Scientist: The target is a HEPN AbiU2-like domain-containing protein from the Pseudomonas syringae group: MFDIRNAATDIALFLSFATEIRREAVLYEQMFCDESSVAVANDTFPDTLSVIRRCVFVSVVTRLCAMFDPPESMNRENFSFAHLKTKYSDHFSDELLQDCIDIEDRVRDLGIKGFRNKLIAHHDRLAVFGDENYVHNIEQNDLPELLDSIIDLFCSLIDAMPGRGEITMTGKGAGDFSDSDNGAALLLALAVGSKK

The starting nanobody, numbered sequentially along its chain, is: EVQLVESGGGLVQAGGFLRLSCELRGSNIKLGNMAWFRQAPGKEREFVAGMFWTTLYAEFVKGRFTISRDNAKSTVYLQMSSLKPEDTAIYFCARANRVRVSDDESDYDYWGRGTQVTVSS

Predicted complex (target, then binder):
Amino acid sequence: MFDIRNAATDIALFLSFATEIRREAVLYEQMFCDESSVAVANDTFPDTLSVIRRCVFVSVVTRLCAMFDPPESMNRENFSFAHLKTKYSDHFSDELLQDCIDIEDRVRDLGIKGFRNKLIAHHDRLAVFGDENYVHNIEQNDLPELLDSIIDLFCSLIDAMPGRGEITMTGKGAGDFSDSDNGAALLLALAVGSKK
Amino acid sequence: EVQLVESGGGLVQAGGFLRLSCELRGSNIKLGNMAWFRQAPGKEREFVAGMFWTTLYAEFVKGRFTISRDNAKSTVYLQMSSLKPEDTAIYFCARANRVRVSDDESDYDYWGRGTQVTVSS
Repeated sequence: MFDIRNAATDIALFLSFATEIRREAVLYEQMFCDESSVAVANDTFPDTLSVIRRCVFVSVVTRLCAMFDPPESMNRENFSFAHLKTKYSDHFSDELLQDCIDIEDRVRDLGIKGFRNKLIAHHDRLAVFGDENYVHNIEQNDLPELLDSIIDLFCSLIDAMPGRGEITMTGKGAGDFSDSDNGAALLLALAVGSKK
Repeated sequence: EVQLVESGGGLVQAGGFLRLSCELRGSNIKLGNMAWFRQAPGKEREFVAGMFWTTLYAEFVKGRFTISRDNAKSTVYLQMSSLKPEDTAIYFCARANRVRVSDDESDYDYWGRGTQVTVSS
């Protein structure tokens, strides 16, 4: 028997994962894609910030890839996109199912799984740290846009379920950085602190 | 908080060119699924072009208009060429919170105020 509280628990947990990954993707862009932030990074601690850049990028891609694991791997149930799509299949409209296909195609087109597989299987230093043309097609905004689409999908799913009005869930925009505490503010503080 | 601000409209002769711009304003929001609609006086608003991961054009466009974007500027463009008097309308920018690019205006969540395009014969 369908229970909206169980669905809300599952979807809220999945959204919390997506939101955390989105925060990391947004942080990455604030620190390493904004022209003024890049200039500060290059003028202050370029080696340190280059390592941090790669670590944040790998974390985002690896965790995003894990969200798209099959429902079961090595006799363990994965709490993934596919798992929730299967579990709540009766509540997906044709429109939401098409959105699922488009999201899954986008994950494939960005090369996210290929990049993760190279990290695991080969420990290829060029793929991890320096080969710009290696294994993925991710450009500025791609990761936050993908994560927003995933979040919007599951918000739309829960909003369409019977009993939705009996529960309260965190809305879109949860976990956004403030104007005073974000990646750009961090680099501004480094620029000020590095003046002598 | 989220705002769409169109610009680039004006008066142009038939056969001419215009580029419309739509800037998305709002902290922590990305362009996403963006579209252009238009409305001529006394007519219903109609889809022109939309873009996210895929691109869709209305049939009347027939290659005369091109939608594009600049993510760094949070701006979507409509490059209009070979303009005809029947292209005279208010052009609206819209954004949807979904993946599929749609020609149905009811699927769009945010709207700009529009920019007037007038094509003289």

Colleague: All structures and effects here are computed predictions, and real binding may differ.

Scientist: The first mutant changes the binder's Asn28 to Thr and Phe52 to Lys. Asn28, in CDR1, touches the target's Arg22, Asp176 and Phe177; Phe52, in CDR2, rests against its Glu145. Does binding survive intact?

Colleague: Yes, and it is predicted to improve, so this becomes the working design. Thr28 loses only the hydrogen bond to Phe177. Lys52 forms a salt bridge with Glu145 and a hydrogen bond to the target's Ser149, while the binder's Arg100 pairs with the target's Asp102. A positive charge plausibly suits this acidic surface, though neither edit is isolated.

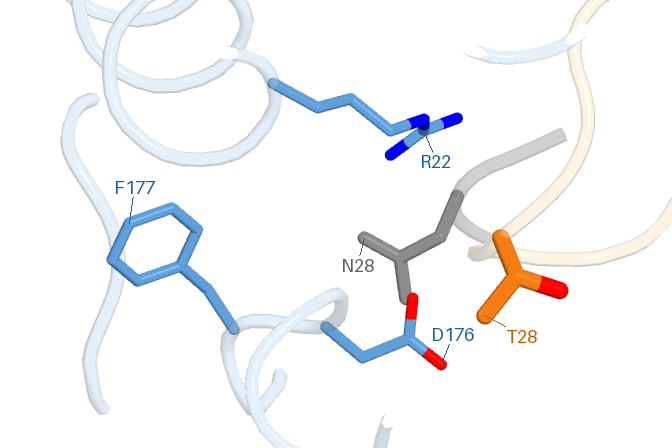
Asn28 to Thr near Arg22, Asp176 and Phe177, with the old side chain gray, the new one orange and target residues blue. Here and below, any dashes link polar atoms that lie close in one sampled model; the text goes by what most predictions agree on, which may be fewer bonds.

Scientist: Would you expect Ile29 to Thr with Gly32 to Pro to loosen the hold? In CDR1, Ile29 grazes the target's Arg22, and Gly32's backbone hydrogen-bonds to its Glu145.

Colleague: Yes, the predicted hold loosens greatly, leaving no reliable pose. Proline lacks a backbone NH and could distort the loop, but either edit may be responsible.

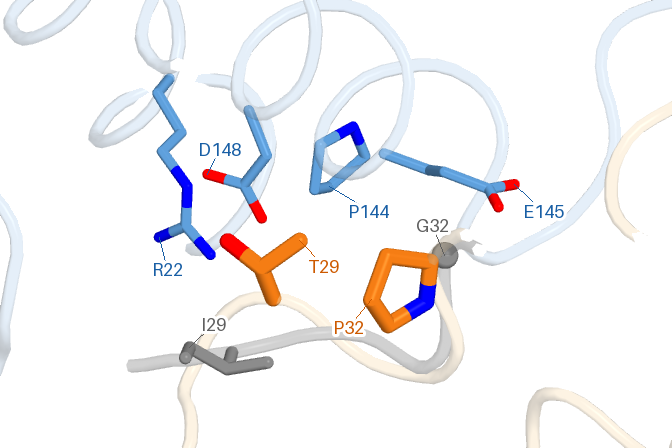
Ile29 to Thr and Gly32 to Pro, overlaid on the earlier pose near Arg22 and Glu145.

Scientist: Take Ile29 to Leu, Gly32 to Val and Asn97 to Ile, where CDR3's Asn97 lies against the target's Asp152. Stronger or weaker?

Colleague: Much weaker, as modelled, with no trustworthy placement. Greasy side chains may sit poorly beside the target's carboxylates, though the edits can't be separated.

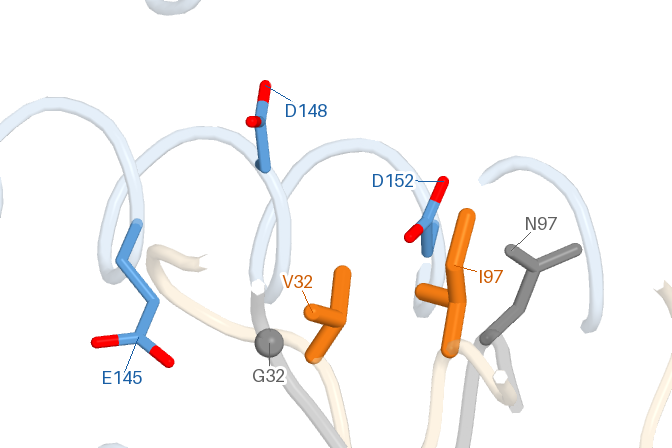
Asn97 to Ile and Gly32 to Val, overlaid on the earlier pose near Glu145, Asp148 and Asp152.

Scientist: CDR1's Lys30 contacts the target's Asn141 and Pro144. How does Lys30 to Tyr affect the bound state?

Colleague: It is predicted to be greatly destabilised, with no dependable pose. Losing a positive charge near an acidic surface might matter, but no contacts are available to explain it.

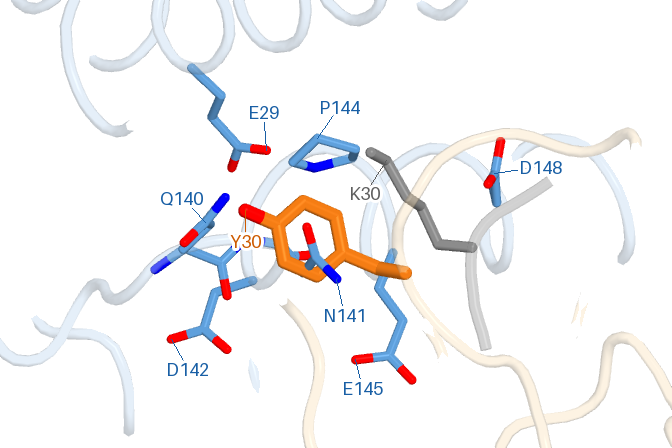
Lys30 to Tyr, overlaid on the earlier pose near Glu29, Asn141 and Pro144.

Scientist: What's the verdict on Thr28 to Leu, Gly32 to Asp and Asn97 to Asp? Thr28 meets the target's Arg22 and Asp176, Gly32 its Glu145, and Asn97 its Asp152.

Colleague: Unfavorable: far weaker predicted binding, and no settled pose. Two new negative charges beside target carboxylates could be repelled, and Leu28 may contribute.

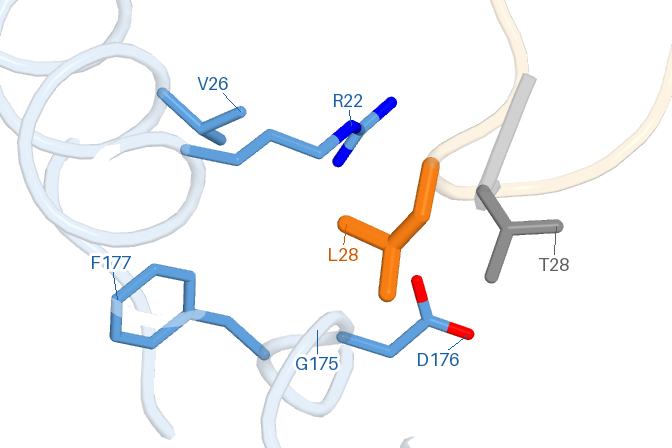
Thr28 to Leu, overlaid on the earlier pose near Arg22, Val26 and Asp176.

Scientist: I'm curious whether Gly32 to His alone, at that backbone bond to Glu145, leaves the target bound more firmly.

Colleague: No, far less firmly in the prediction, which finds no convincing pose. The loop may need glycine's small size or its unusual backbone freedom.

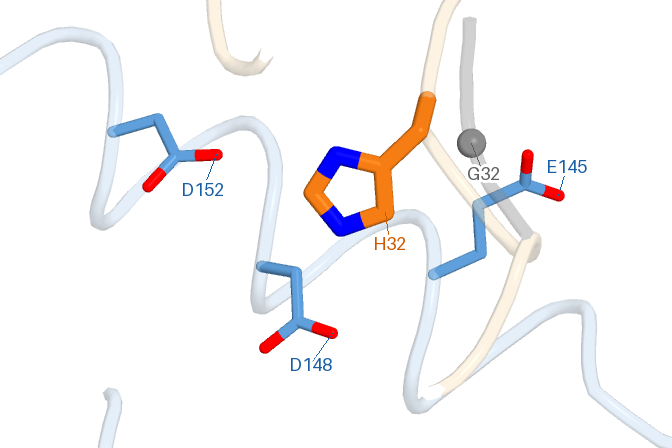
Gly32 to His, overlaid on the earlier pose near Glu145, Asp148 and Asp152.

Scientist: Does binding survive Ile29 to Thr by itself, given how lightly Ile29 touches the target's Arg22?

Colleague: No, it is predicted to weaken sharply, and the pose becomes uncertain. So faint a contact doesn't explain that. Perhaps isoleucine's hydrophobic bulk supports CDR1's shape.

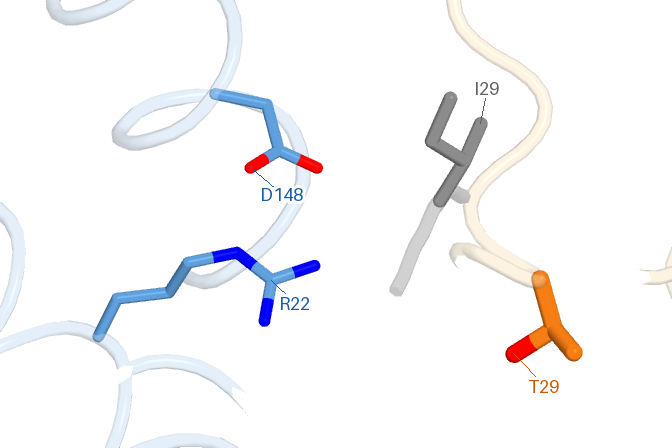
Ile29 to Thr, overlaid on the earlier pose near Arg22 and Asp148.

Scientist: Would Thr28 to His, Lys30 to Ser and Lys52 to Tyr loosen the hold? On the target, Thr28 meets Arg22 and Asp176, Lys30 meets Asn141 and Pro144, and Lys52 bonds to Glu145 and Ser149.

Colleague: Yes, greatly, by prediction, with no reliable arrangement. Removing two lysines, including Glu145's salt-bridge partner, probably reduces attraction, but no single edit can be blamed.

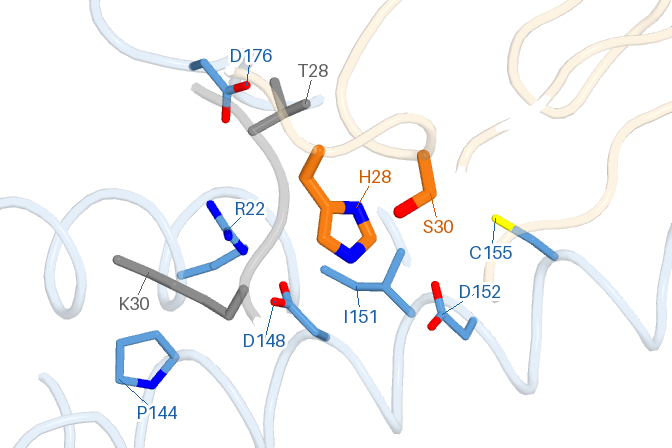
Thr28 to His and Lys30 to Ser, shown with Arg22, Pro144, Asp148 and Asp176.

Scientist: In CDR3, Arg98 pairs with the target's Glu95 and Asp99, Val99 lies against its Asp99, Asp102 and Ile103, and Arg100 touches its Gln98 and Asp99 and pairs with Asp102. With Arg98 to Glu, Val99 to Phe and Arg100 to Gly, is the binder stronger or weaker?

Colleague: Much weaker, as computed, without a credible pose. Reversing one charge and deleting another likely spoils the match to this acidic helix, and phenylalanine may crowd it.

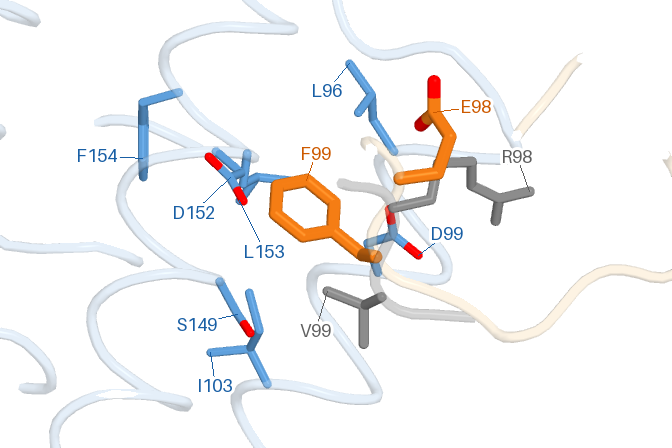
Val99 to Phe and Arg98 to Glu, overlaid on the earlier pose near the target's Asp99, Ile103 and Leu153.

Scientist: How do Gly32 to Gln and Arg100 to Gly affect the bound state? The old residues bond to the target's Glu145 and Asp102, respectively.

Colleague: It is heavily destabilised in the model, with no clear placement. Glycine can't form Arg100's salt bridge, but replacing Gly32 might suffice to explain the drop.

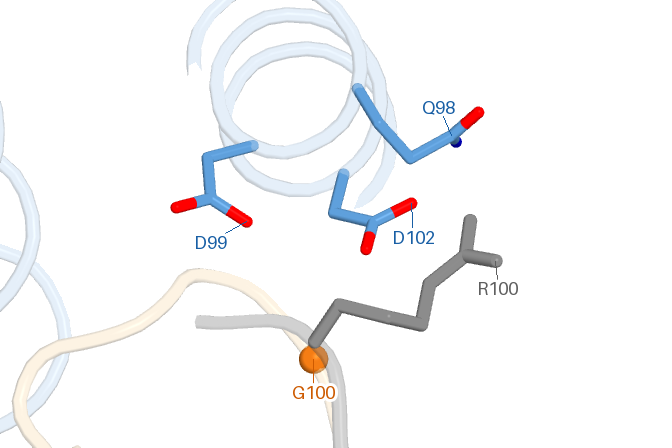
Arg100 to Gly, overlaid on the earlier pose near Gln98, Asp99 and Asp102.

Scientist: What's the verdict on Lys30 to Tyr, Arg95 to Lys and Arg98 to Lys? Lys30 touches the target's Asn141 and Pro144, CDR3's Arg95 has no steady contact, and Arg98 pairs with the target's Glu95 and Asp99.

Colleague: Favorable: much stronger predicted binding, making this the working design. Tyr30 keeps both contacts and adds the target's Val26 and Glu29, while Lys98 keeps only the Glu95 salt bridge. The backbones of the binder's Ser27 and Leu31 gain hydrogen bonds to the target's Gln30 and Asn141. The ring's broader packing may help, yet Tyr30 alone fares badly, so the gain seems to depend on one or both CDR3 edits. The contacts don't reveal why.

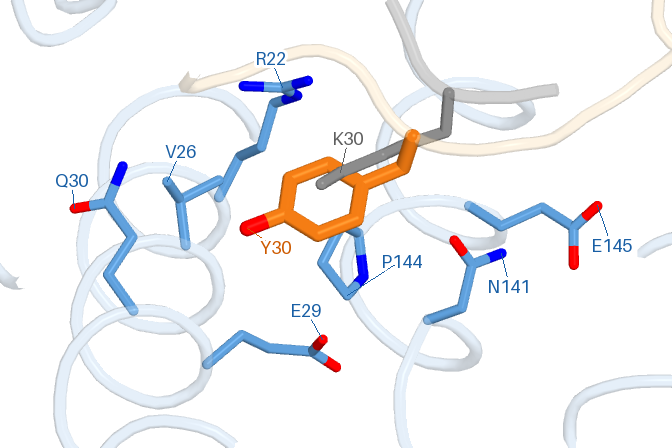
Lys30 to Tyr among Val26, Glu29, Asn141 and Pro144.

Scientist: CDR1's Ser27 hydrogen-bonds to the target's Gln30 and Asp179. Does Ser27 to His leave the target bound more firmly than the working design does?

Colleague: Yes, more firmly by prediction, and it is carried forward. His27 gives up Gln30 but keeps the Asp179 bond, hydrogen-bonds to the backbone of the target's Phe177 and Ser178, and nestles against Ser178, Asp179 and Asn182. A larger polar ring seems to engage this loop more fully, although the binder's Trp53 loses a hydrogen bond to Glu145.

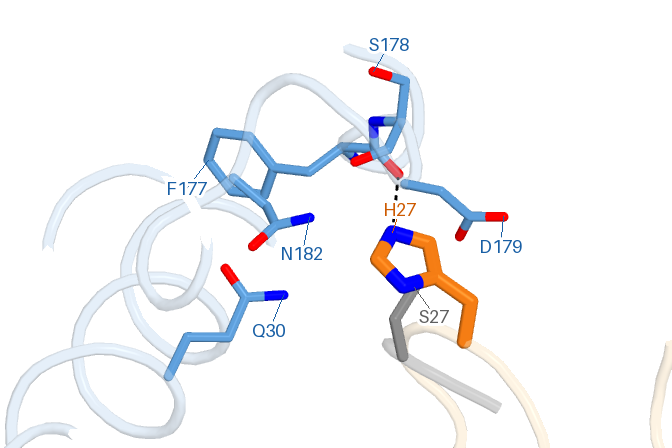
Ser27 to His beside Gln30, Phe177, Ser178, Asp179 and Asn182.

Scientist: Does binding survive Gly32 to Lys, Lys52 to Arg and Val99 to Ile? On the target, Gly32 now just brushes Glu145, Lys52 contacts Glu145 and Ser149, and Val99 contacts Asp99, Ile103 and Ser149.

Colleague: No, predicted binding weakens greatly. Lys32 and Arg52 form salt bridges with the target's Asp148 and Glu145, and Ile99 adds contact with Asp102. However, the binder's His27 loses its bond to Phe177, Thr28 its bond to Arg22, and Tyr30 its packing against Val26. CDR1 may be displaced, at a cost the new salt bridges don't repay.

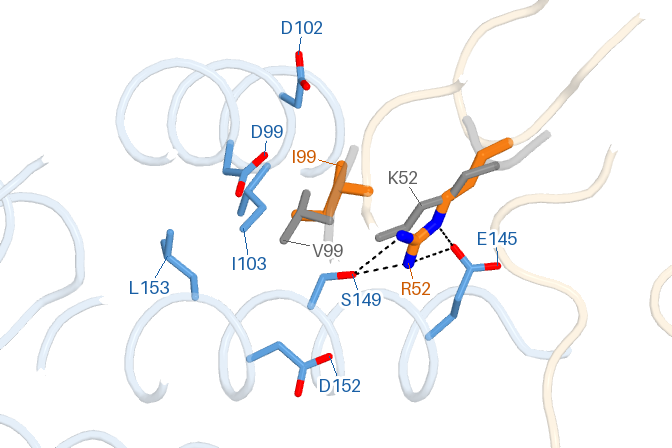
Val99 to Ile and Lys52 to Arg near the target's Asp99, Asp102, Ile103, Glu145 and Ser149.

Scientist: Would Tyr30 to Leu, Gly32 to Ser and Arg100 to Asn loosen the hold? Tyr30 spans the target's Val26, Glu29, Asn141 and Pro144, Gly32 skims Glu145, and Arg100 pairs with Asp102.

Colleague: Yes, the modelled hold is far looser, with no dependable pose. Losing the ring, the glycine or the charge could each contribute.

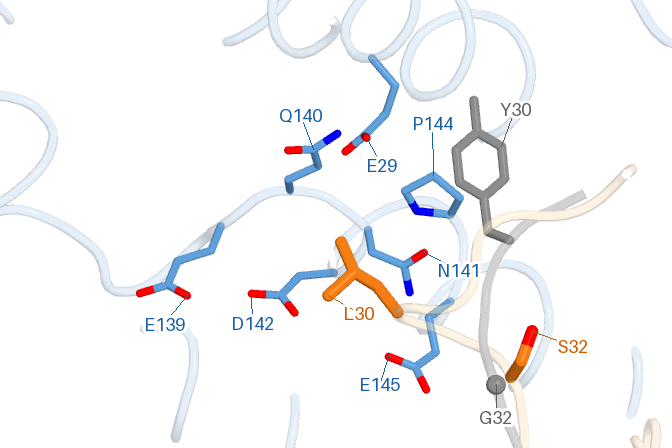
Tyr30 to Leu and Gly32 to Ser, overlaid on the earlier pose near Glu29, Asn141, Pro144 and Glu145.

Scientist: Gly32 and Asn97 only lightly touch the target's Glu145 and Asp152, respectively. With Gly32 to His and Asn97 to Tyr, stronger or weaker?

Colleague: Much weaker, the model predicts. His32 reaches the target's Asp148 and Tyr97 only grazes Asp152, while the binder's Arg100 loses its Asp99 packing and Asp102 salt bridge. The added bulk may shift CDR3.

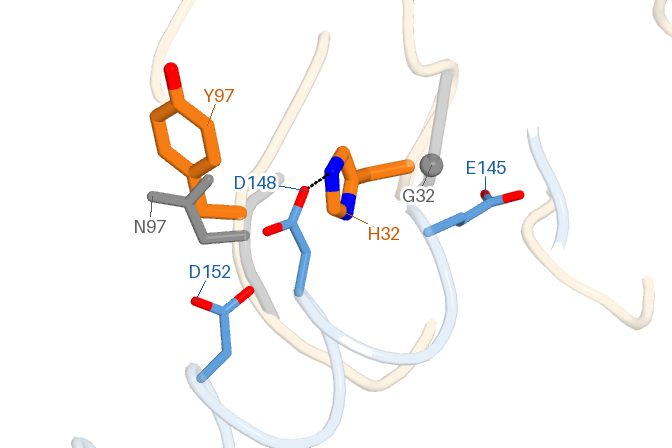
Gly32 to His and Asn97 to Tyr near Glu145, Asp148 and Asp152.

Scientist: How do Tyr30 to Trp and Gly32 to Phe affect the bound state, given Tyr30's place among the target's Val26, Glu29, Asn141 and Pro144, and Gly32's beside Glu145?

Colleague: It is predicted to be severely destabilised, with no trustworthy pose. Two larger rings may overcrowd CDR1, though Trp30 can't be judged apart from the loss of glycine.

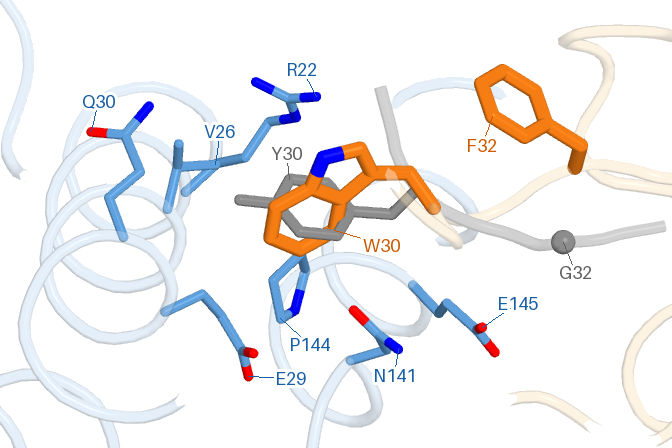
Tyr30 to Trp and Gly32 to Phe, overlaid on the earlier pose near Val26, Glu29, Pro144 and Glu145.

Scientist: Which design comes out best?

Colleague: The one carrying His27, Thr28, Tyr30, Lys52, Lys95 and Lys98, with a confident interface and far better predicted binding than the start: EVQLVESGGGLVQAGGFLRLSCELRGHTIYLGNMAWFRQAPGKEREFVAGMKWTTLYAEFVKGRFTISRDNAKSTVYLQMSSLKPEDTAIYFCAKANKVRVSDDESDYDYWGRGTQVTVSS

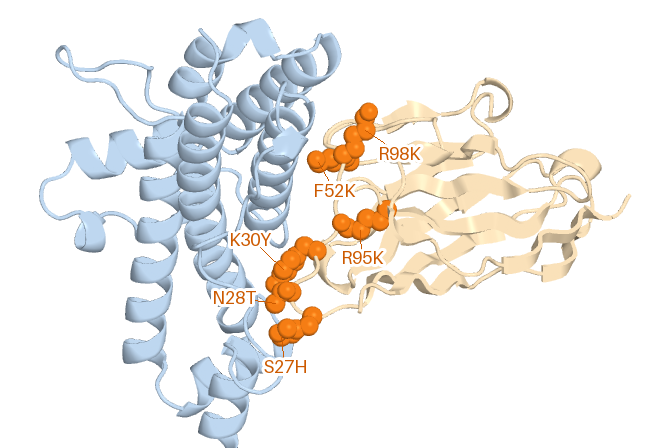
The final complex, with the target pale blue, the binder pale orange and side chains that differ from the start as orange spheres.

Scientist: What does this target want from a binder?

Colleague: The predictions favor positive side chains facing its acidic helices: the binder's Lys52 and framework Arg69 at Glu145, Lys98 at Glu95, and Arg100 at Asp102. Between these, the binder's Trp53 and Val99 provide hydrophobic packing around the target's Ile103. In CDR1, they favor polar His27 and Thr28 against the target's loop from Asp176 to Asn182, and aromatic Tyr30 against Val26 and Pro144, provided Lys95 and Lys98 accompany it.

They argue for keeping the binder's Ile29 and Gly32, despite their sparse contacts. Every mutant replacing either fares far worse, though only Thr29 and His32 appear alone. They also suggest avoiding negative charges facing the acidic helices, and new contacts that come at the expense of CDR1's existing ones.